A binder for this site on the Planctomycetaceae response regulator TodT had to cover a largely nonpolar helical surface while accommodating the acidic side chains at its edge and a serine hydroxyl in its midst. All structures and binding effects described here were predicted by computation, and none was measured.

Target sequence: MQRLQKLPEYYQPRVYIVEDDEAVRDSCAMLIQSSGLSVEAFSSAEEFLRSTAADSCGCLLTDLQLTGCNGLELLKQMKSAGYRLPAILVSGSLDPTTTGCAVEEGAFAILEKPYPVQSLREAVITAIENDSQQRTCK

Starting 66-residue minibinder: SWYFRFKERVFRLVVEERVPREEVMRAVREELERQMREGGLSEEEARRLLDYFQRFVAFLKGYASF

Computed backbone of the complex, before any changes:
Amino acid sequence: MQRLQKLPEYYQPRVYIVEDDEAVRDSCAMLIQSSGLSVEAFSSAEEFLRSTAADSCGCLLTDLQLTGCNGLELLKQMKSAGYRLPAILVSGSLDPTTTGCAVEEGAFAILEKPYPVQSLREAVITAIENDSQQRTCK
Amino acid sequence: SWYFRFKERVFRLVVEERVPREEVMRAVREELERQMREGGLSEEEARRLLDYFQRFVAFLKGYASF
Repeated sequence: MQRLQKLPEYYQPRVYIVEDDEAVRDSCAMLIQSSGLSVEAFSSAEEFLRSTAADSCGCLLTDLQLTGCNGLELLKQMKSAGYRLPAILVSGSLDPTTTGCAVEEGAFAILEKPYPVQSLREAVITAIENDSQQRTCK
Repeated sequence: SWYFRFKERVFRLVVEERVPREEVMRAVREELERQMREGGLSEEEARRLLDYFQRFVAFLKGYASF
């Protein structure tokens, strides 16, 4: 994770995880933390929205298929509420309609299961780099 | 507590040491059996934790939850 050490000192990112499976949520959080990143994990989209300010820095990692408000609906609500976080969607099944909706709502990346754990790490790092650049170049 | 230390050990086995999934799960079963004998872990709790670690390890080996 040497790329993250090049970020501006004042930029303090956090990885936000929305995942309703406790084991997956825990393992994902530990994987991201092993890269030296701060993590906040939520069991639902609703909990994330209540707890996270729209101007928060970092990235969002969410399962597309959640109980209740799903990941695509979460993206729509974030966009309308002015969230700036780049969002990475994770899905076990993608079709052209769902993919098109995710792109239309501004998903930063879509990861289709199954995927290597290293692909998740790379997506997170790339999203954080993008978020940092968007905030400093404007 | 044993739980947080053991979870961290499982993480290292999978991610750092790249131990095969079957061998990791054997270590999980052995630890749960030890905790039932010595640590007061109930059979119901042990079955829940076994299921939890199956999914925990599956994710870290590159399989996402469905």

The binder met the target with its first and third helices and its C-terminal loop. Each variant was made from, and compared with, the best design so far, called the baseline.

## Variant 1: positions 59, 60 and 62

The binder received serine in place of Phe59, glutamine in place of Leu60 and leucine in place of Gly62. Phe59 had rested against target Val24, Ser27, Cys28 and Leu120, and Leu60 against Ser27, while Gly62 had shared a backbone hydrogen bond with target Tyr115. The variant ranked far worse. Ser59 and Gln60 hydrogen-bonded to target Ser27, but the Cys28, Leu120 and Tyr115 contacts disappeared. The new polar bonds probably could not repay the lost nonpolar burial.

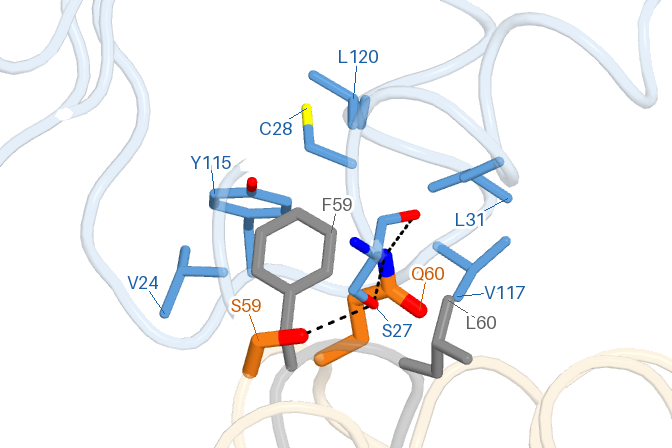
Serine in place of Phe59 and glutamine in place of Leu60 (old side chains gray, new orange), with target residues including Val24, Ser27 and Cys28 in blue. Here and below, any dashes link polar atoms that lie close in one sampled model; only those that persist from model to model count as bonds in the text.

## Variant 2: positions 52, 59 and 60

This variant had phenylalanine in place of Tyr52, tyrosine in place of Phe59 and phenylalanine in place of Leu60. Tyr52 had lain along target Glu22, Ala23 and Asp26, hydrogen-bonding to the last, and the other two had touched target Ser27. It ranked far worse. The binder shifted: Phe52 lacked the hydrogen bond, Tyr59 left target Ser27, Cys28 and Leu120 for Lys113 and Tyr115, and Phe60 reached target Leu31, Tyr115 and Val117. The added bulk may have displaced the helix.

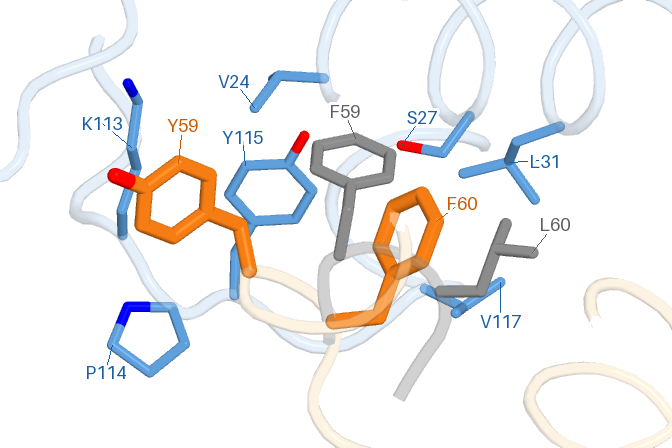
Tyrosine in place of Phe59 and phenylalanine in place of Leu60, with target Val24, Ser27, Leu31 and Tyr115.

## Variant 3: positions 7 and 66

Isoleucine was introduced in place of both Lys7 and Phe66. Lys7 had formed a salt bridge with target Asp26 and touched Met30, and Phe66 had leaned on target Lys113. The ranking was essentially unchanged. Ile7 kept only the Met30 contact and Ile66 had no stable partner, suggesting that the lost interactions were dispensable.

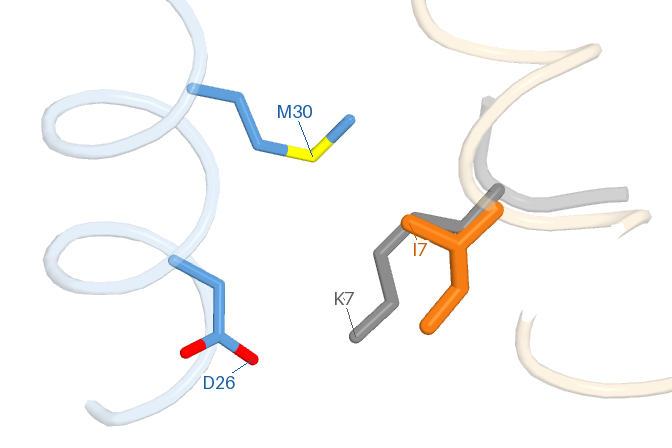
Isoleucine in place of Lys7, with target Asp26 and Met30.

## Variant 4: positions 60 and 61

Glutamine stood in place of both Leu60, which had covered target Ser27, and Lys61, which had grazed target Val117. By the model, this variant was less likely to bind. Gln60 hydrogen-bonded to Ser27, as did the backbone of binder Phe56, while Gln61 made no lasting contact. Nonpolar cover may suit this serine better than a polar partner.

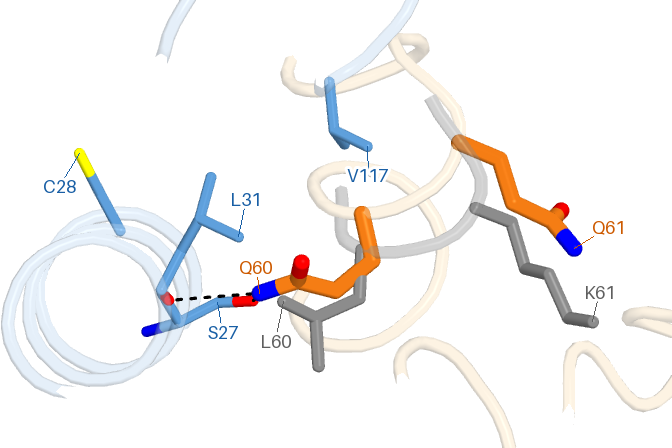
Glutamine in place of Leu60 and Lys61, with target Ser27, Cys28, Leu31 and Val117.

## Variant 5: positions 48 and 65

The replacements were glutamate in place of Arg48, which had brushed target Glu22, and valine in place of Ser65, which had no stable partner. The variant ranked about level, and the starting design remained the baseline. Neither new residue engaged the target, which probably explained the indifference.

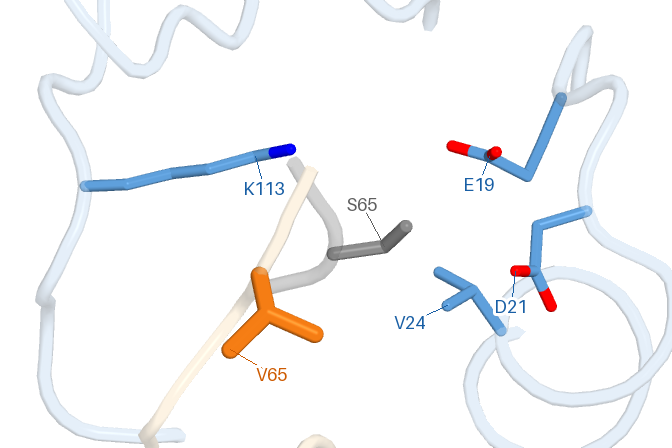
Valine in place of Ser65, with target Glu19, Asp21, Val24 and Lys113.

## Variant 6: positions 15 and 64

Methionine in place of Val15 accompanied proline in place of Ala64. Val15 had grazed target Arg121, and Ala64 had sat against target Lys113. The variant ranked better and became the baseline. Met15 lightly touched target Leu31 and Val117, and Pro64 brushed target Pro114. Longer nonpolar reach or a stiffer loop could have helped, but the two were not separated.

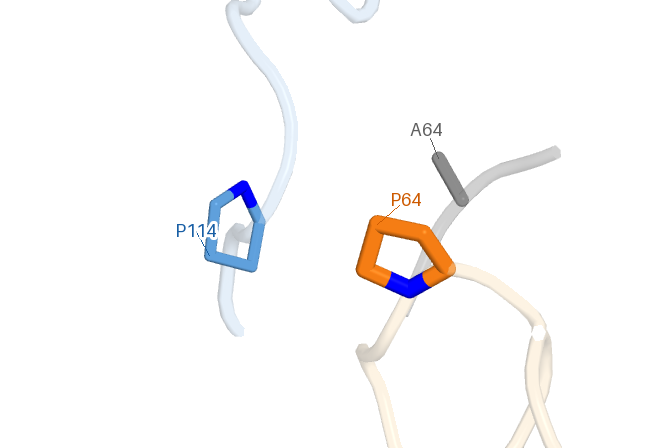
Proline in place of Ala64, with target Pro114 and the old binder superimposed on the new pose.

## Variant 7: positions 4 and 63

The binder received proline in place of Phe4 and glutamate in place of Tyr63, neither of which steadily touched the target in this baseline. The model rated it more likely to bind, and both replacements were carried forward. Neither new residue engaged the target, although binder Arg48 gained a salt bridge with target Glu22. The contacts gave no clear explanation.

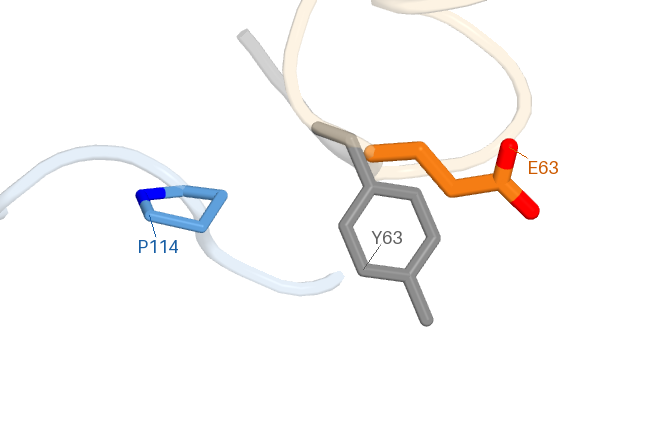
Glutamate in place of Tyr63, with target Pro114.

## Variant 8: positions 8 and 42

Alanine was tried in place of Glu8, which had skimmed target Met30, with asparagine in place of Ser42, a loop residue without a target partner. The ranking hardly moved, and the baseline stood. Contacts at both positions were unchanged. The bridge from binder Arg48 to target Glu22 was lost, implying that it mattered little.

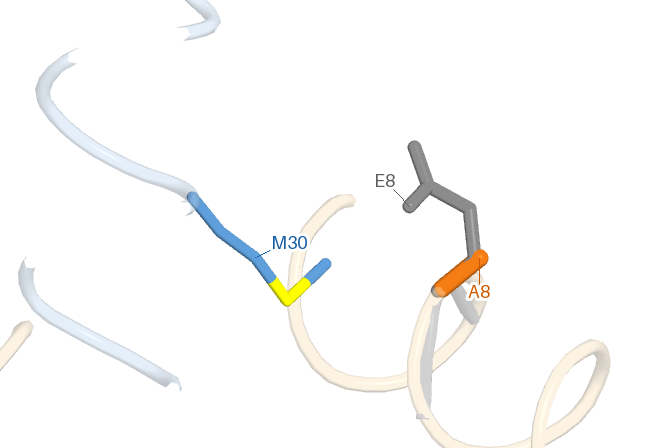
Alanine in place of Glu8, with target Met30.

## Variant 9: positions 52 and 55

This variant carried glutamate in place of Tyr52, the hydrogen-bond partner of target Asp26, and isoleucine in place of Arg55, which had touched target Ala23 and formed a salt bridge with Asp21. It ranked far worse. No reliable binding pose emerged. Adding a negative charge and removing a positive one probably set the helix against the target's acidic edge.

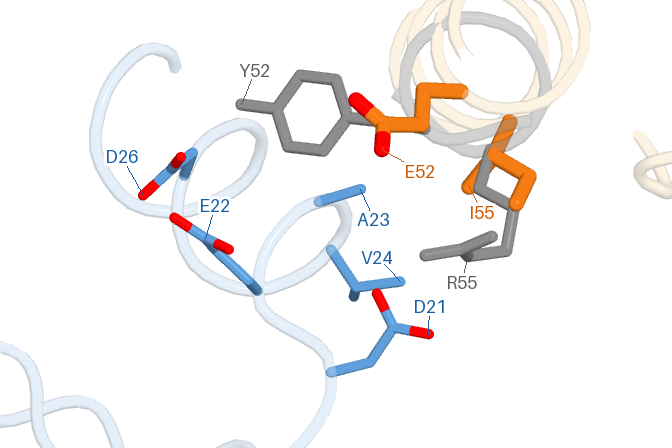
Glutamate in place of Tyr52 and isoleucine in place of Arg55, with target Asp21, Glu22, Ala23 and Asp26.

## Variant 10: positions 8 and 11

Leucine in place of Glu8 was paired with glutamate in place of Phe11. Glu8 had only skimmed target Met30, whereas Phe11 had covered target Met30, Leu31 and Ser34. Binding was far less likely, by the model. The binder could not be placed with confidence, plausibly because a carboxylate is costly to bury against methionine and leucine.

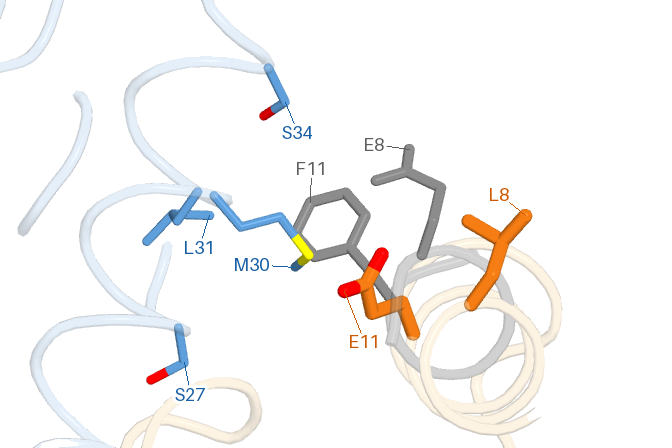
Leucine in place of Glu8 and glutamate in place of Phe11, with target Met30, Leu31 and Ser34.

## Variant 11: positions 8 and 60

The replacements were lysine in place of Glu8, at the fringe of target Met30, and methionine in place of Leu60, which had covered target Ser27. The variant ranked far worse. Lys8 still skimmed Met30, Met60 only grazed target Ser27 and Val117, and binder Arg48 lost its salt bridge. Looser packing at position 60 may have contributed, though the charge reversal could not be excluded.

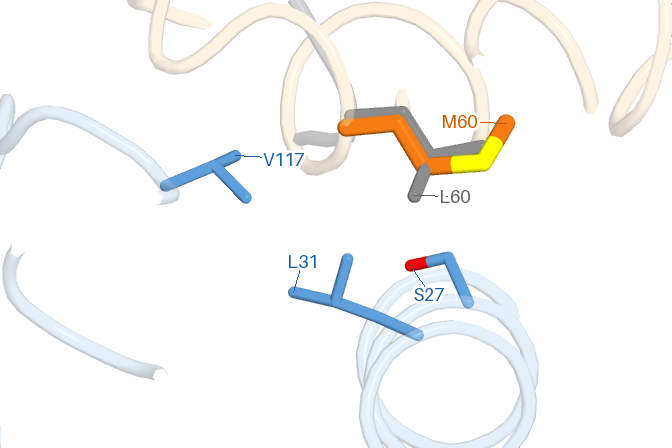
Methionine in place of Leu60, with target Ser27, Leu31 and Val117.

## Variant 12: positions 11 and 48

Methionine stood in place of Phe11, which had spanned target Met30, Leu31 and Ser34, and tyrosine in place of Arg48, which had paired with target Glu22. This design ranked worse. Met11 retained Met30 and Leu31 but not Ser34, and Tyr48 offered Glu22 a hydrogen bond instead of a salt bridge. A flexible chain probably covered the patch less fully than a ring.

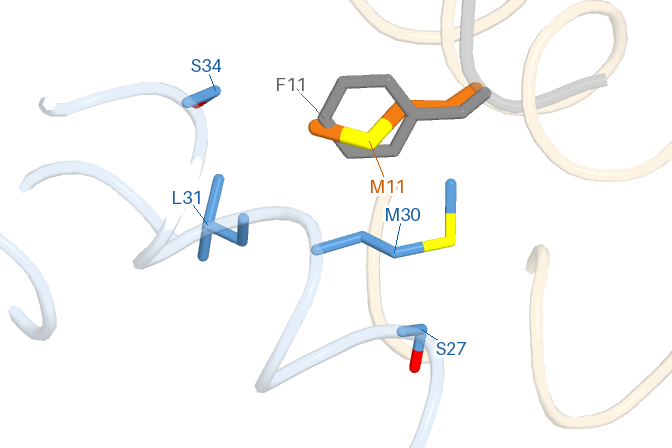
Methionine in place of Phe11, with target Met30, Leu31 and Ser34.

## Variant 13: positions 7, 55 and 62

The binder received tryptophan in place of Lys7, tyrosine in place of Arg55 and methionine in place of Gly62. Lys7 and Arg55 had paired with target Asp26 and Asp21, respectively, and Gly62 by now only brushed target Pro114 and Tyr115. The variant ranked far worse, with no dependable pose. Because Lys7 had proved replaceable in variant 3, the loss of Arg55 or the added bulk seemed the likelier cause.

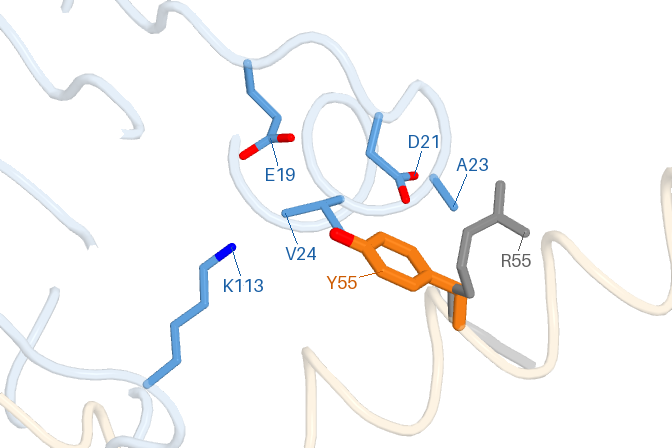
Tyrosine in place of Arg55, superimposed on the baseline pose, with target Asp21, Ala23 and Val24.

## Variant 14: positions 11 and 55

Leucine in place of Phe11 and glutamine in place of Arg55 altered the residues facing target Met30 and Asp21, respectively. The model found this variant far less likely to bind. Its pose was uncertain. Reduced nonpolar coverage and the missing positive charge could each have been responsible.

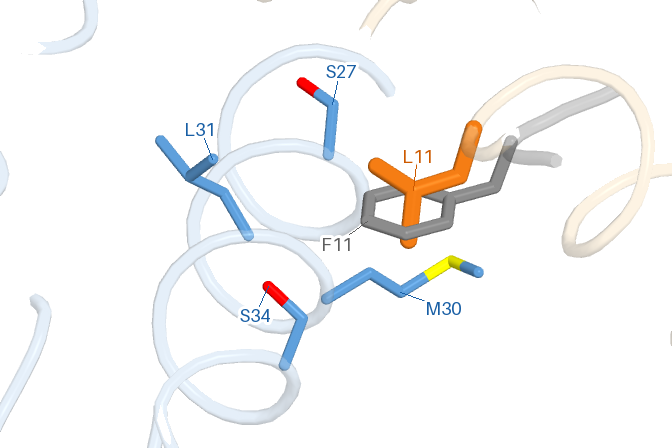
Leucine in place of Phe11, with target Met30, Leu31 and Ser34.

## Variant 15: positions 55 and 60

This variant had glutamate in place of Arg55, the partner of target Asp21, and methionine in place of Leu60, which had rested on target Ser27. It ranked far worse and yielded no trustworthy pose. Repulsion from Asp21 was plausible, but Met60 had also accompanied a large decline in variant 11.

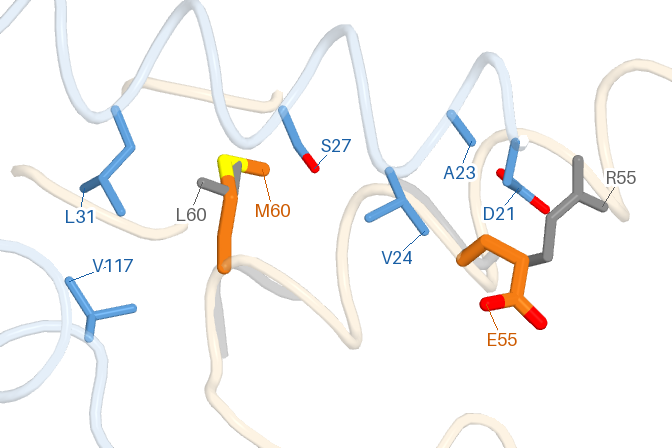
Glutamate in place of Arg55 and methionine in place of Leu60, with target Asp21, Ala23, Ser27 and Val117.

## Variant 16: positions 15 and 52

Phenylalanine in place of Met15 came with lysine in place of Tyr52. Met15 had settled against target Leu31, and Tyr52 had lain across target Glu22, Ala23 and Asp26. The design ranked far worse, and its placement was unresolved. A positive charge may not have substituted for the tyrosine ring even beside acidic residues, or Phe15 may have crowded the interface.

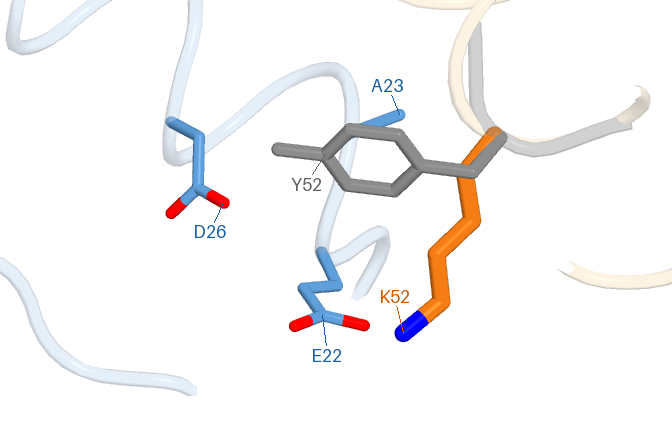
Lysine in place of Tyr52, superimposed on the baseline pose, with target Glu22, Ala23 and Asp26.

## Variant 17: positions 38, 51 and 65

The replacements were arginine in place of Glu38, glycine in place of Asp51 and valine in place of Ser65, all at positions lacking stable target contacts. The variant ranked better and became the baseline. Val65 lay against target Val24, while binder Arg55 lost its packing against target Asp21 but kept the salt bridge. Val65 had made no such contact in variant 5, so any benefit probably depended on context. Removing negative charge may also have suited the acidic site.

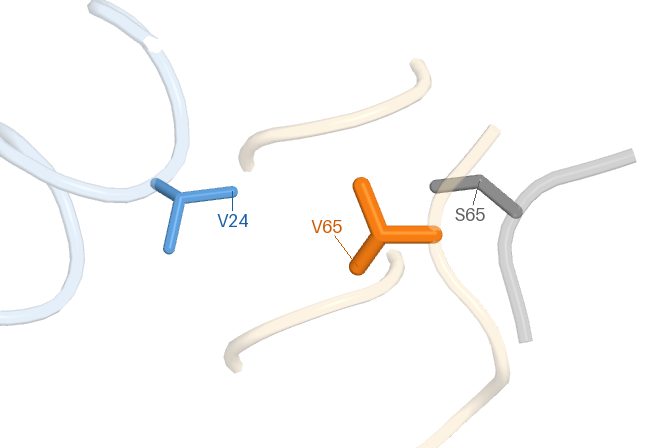
Valine in place of Ser65, with target Val24.

## The resulting design and the site's preferences

Variant 17, which included the replacements from variants 6 and 7, was the best overall. It ranked far better than the starting design and had a confidently predicted interface.

Final sequence: SWYPRFKERVFRLVMEERVPREEVMRAVREELERQMRRGGLSEEEARRLLGYFQRFVAFLKGEPVF

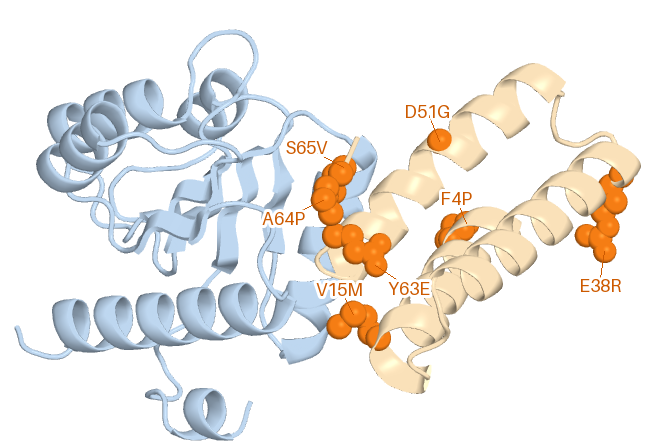
The final complex, with the target pale blue, the binder pale orange and side chains that differ from the start as orange spheres.

The predictions favored a nonpolar binder core, with Phe11 over target Met30, Leu31 and Ser34, Phe59 over target Val24, Ser27 and Cys28, and Leu60 on target Ser27. Binder Phe56, never varied, covered target Asp26, Ser27 and Met30. At the acidic edge they favored the ring and hydroxyl of binder Tyr52 beside target Asp26, and the positive charge of binder Arg55 beside target Asp21. The salt bridges from binder Lys7 and Arg48 appeared optional.

Every variant that altered binder position 11, 52, 55, 59 or 60 ranked lower, although none changed a residue alone. The predictions thus argued against polar, smaller, more flexible or bulkier side chains in the core, and against acidic ones facing the acidic edge. Predicted gains came from combinations outside these positions, which included methionine at 15, proline at 64 and valine at 65, each adding nonpolar contact around an unchanged core.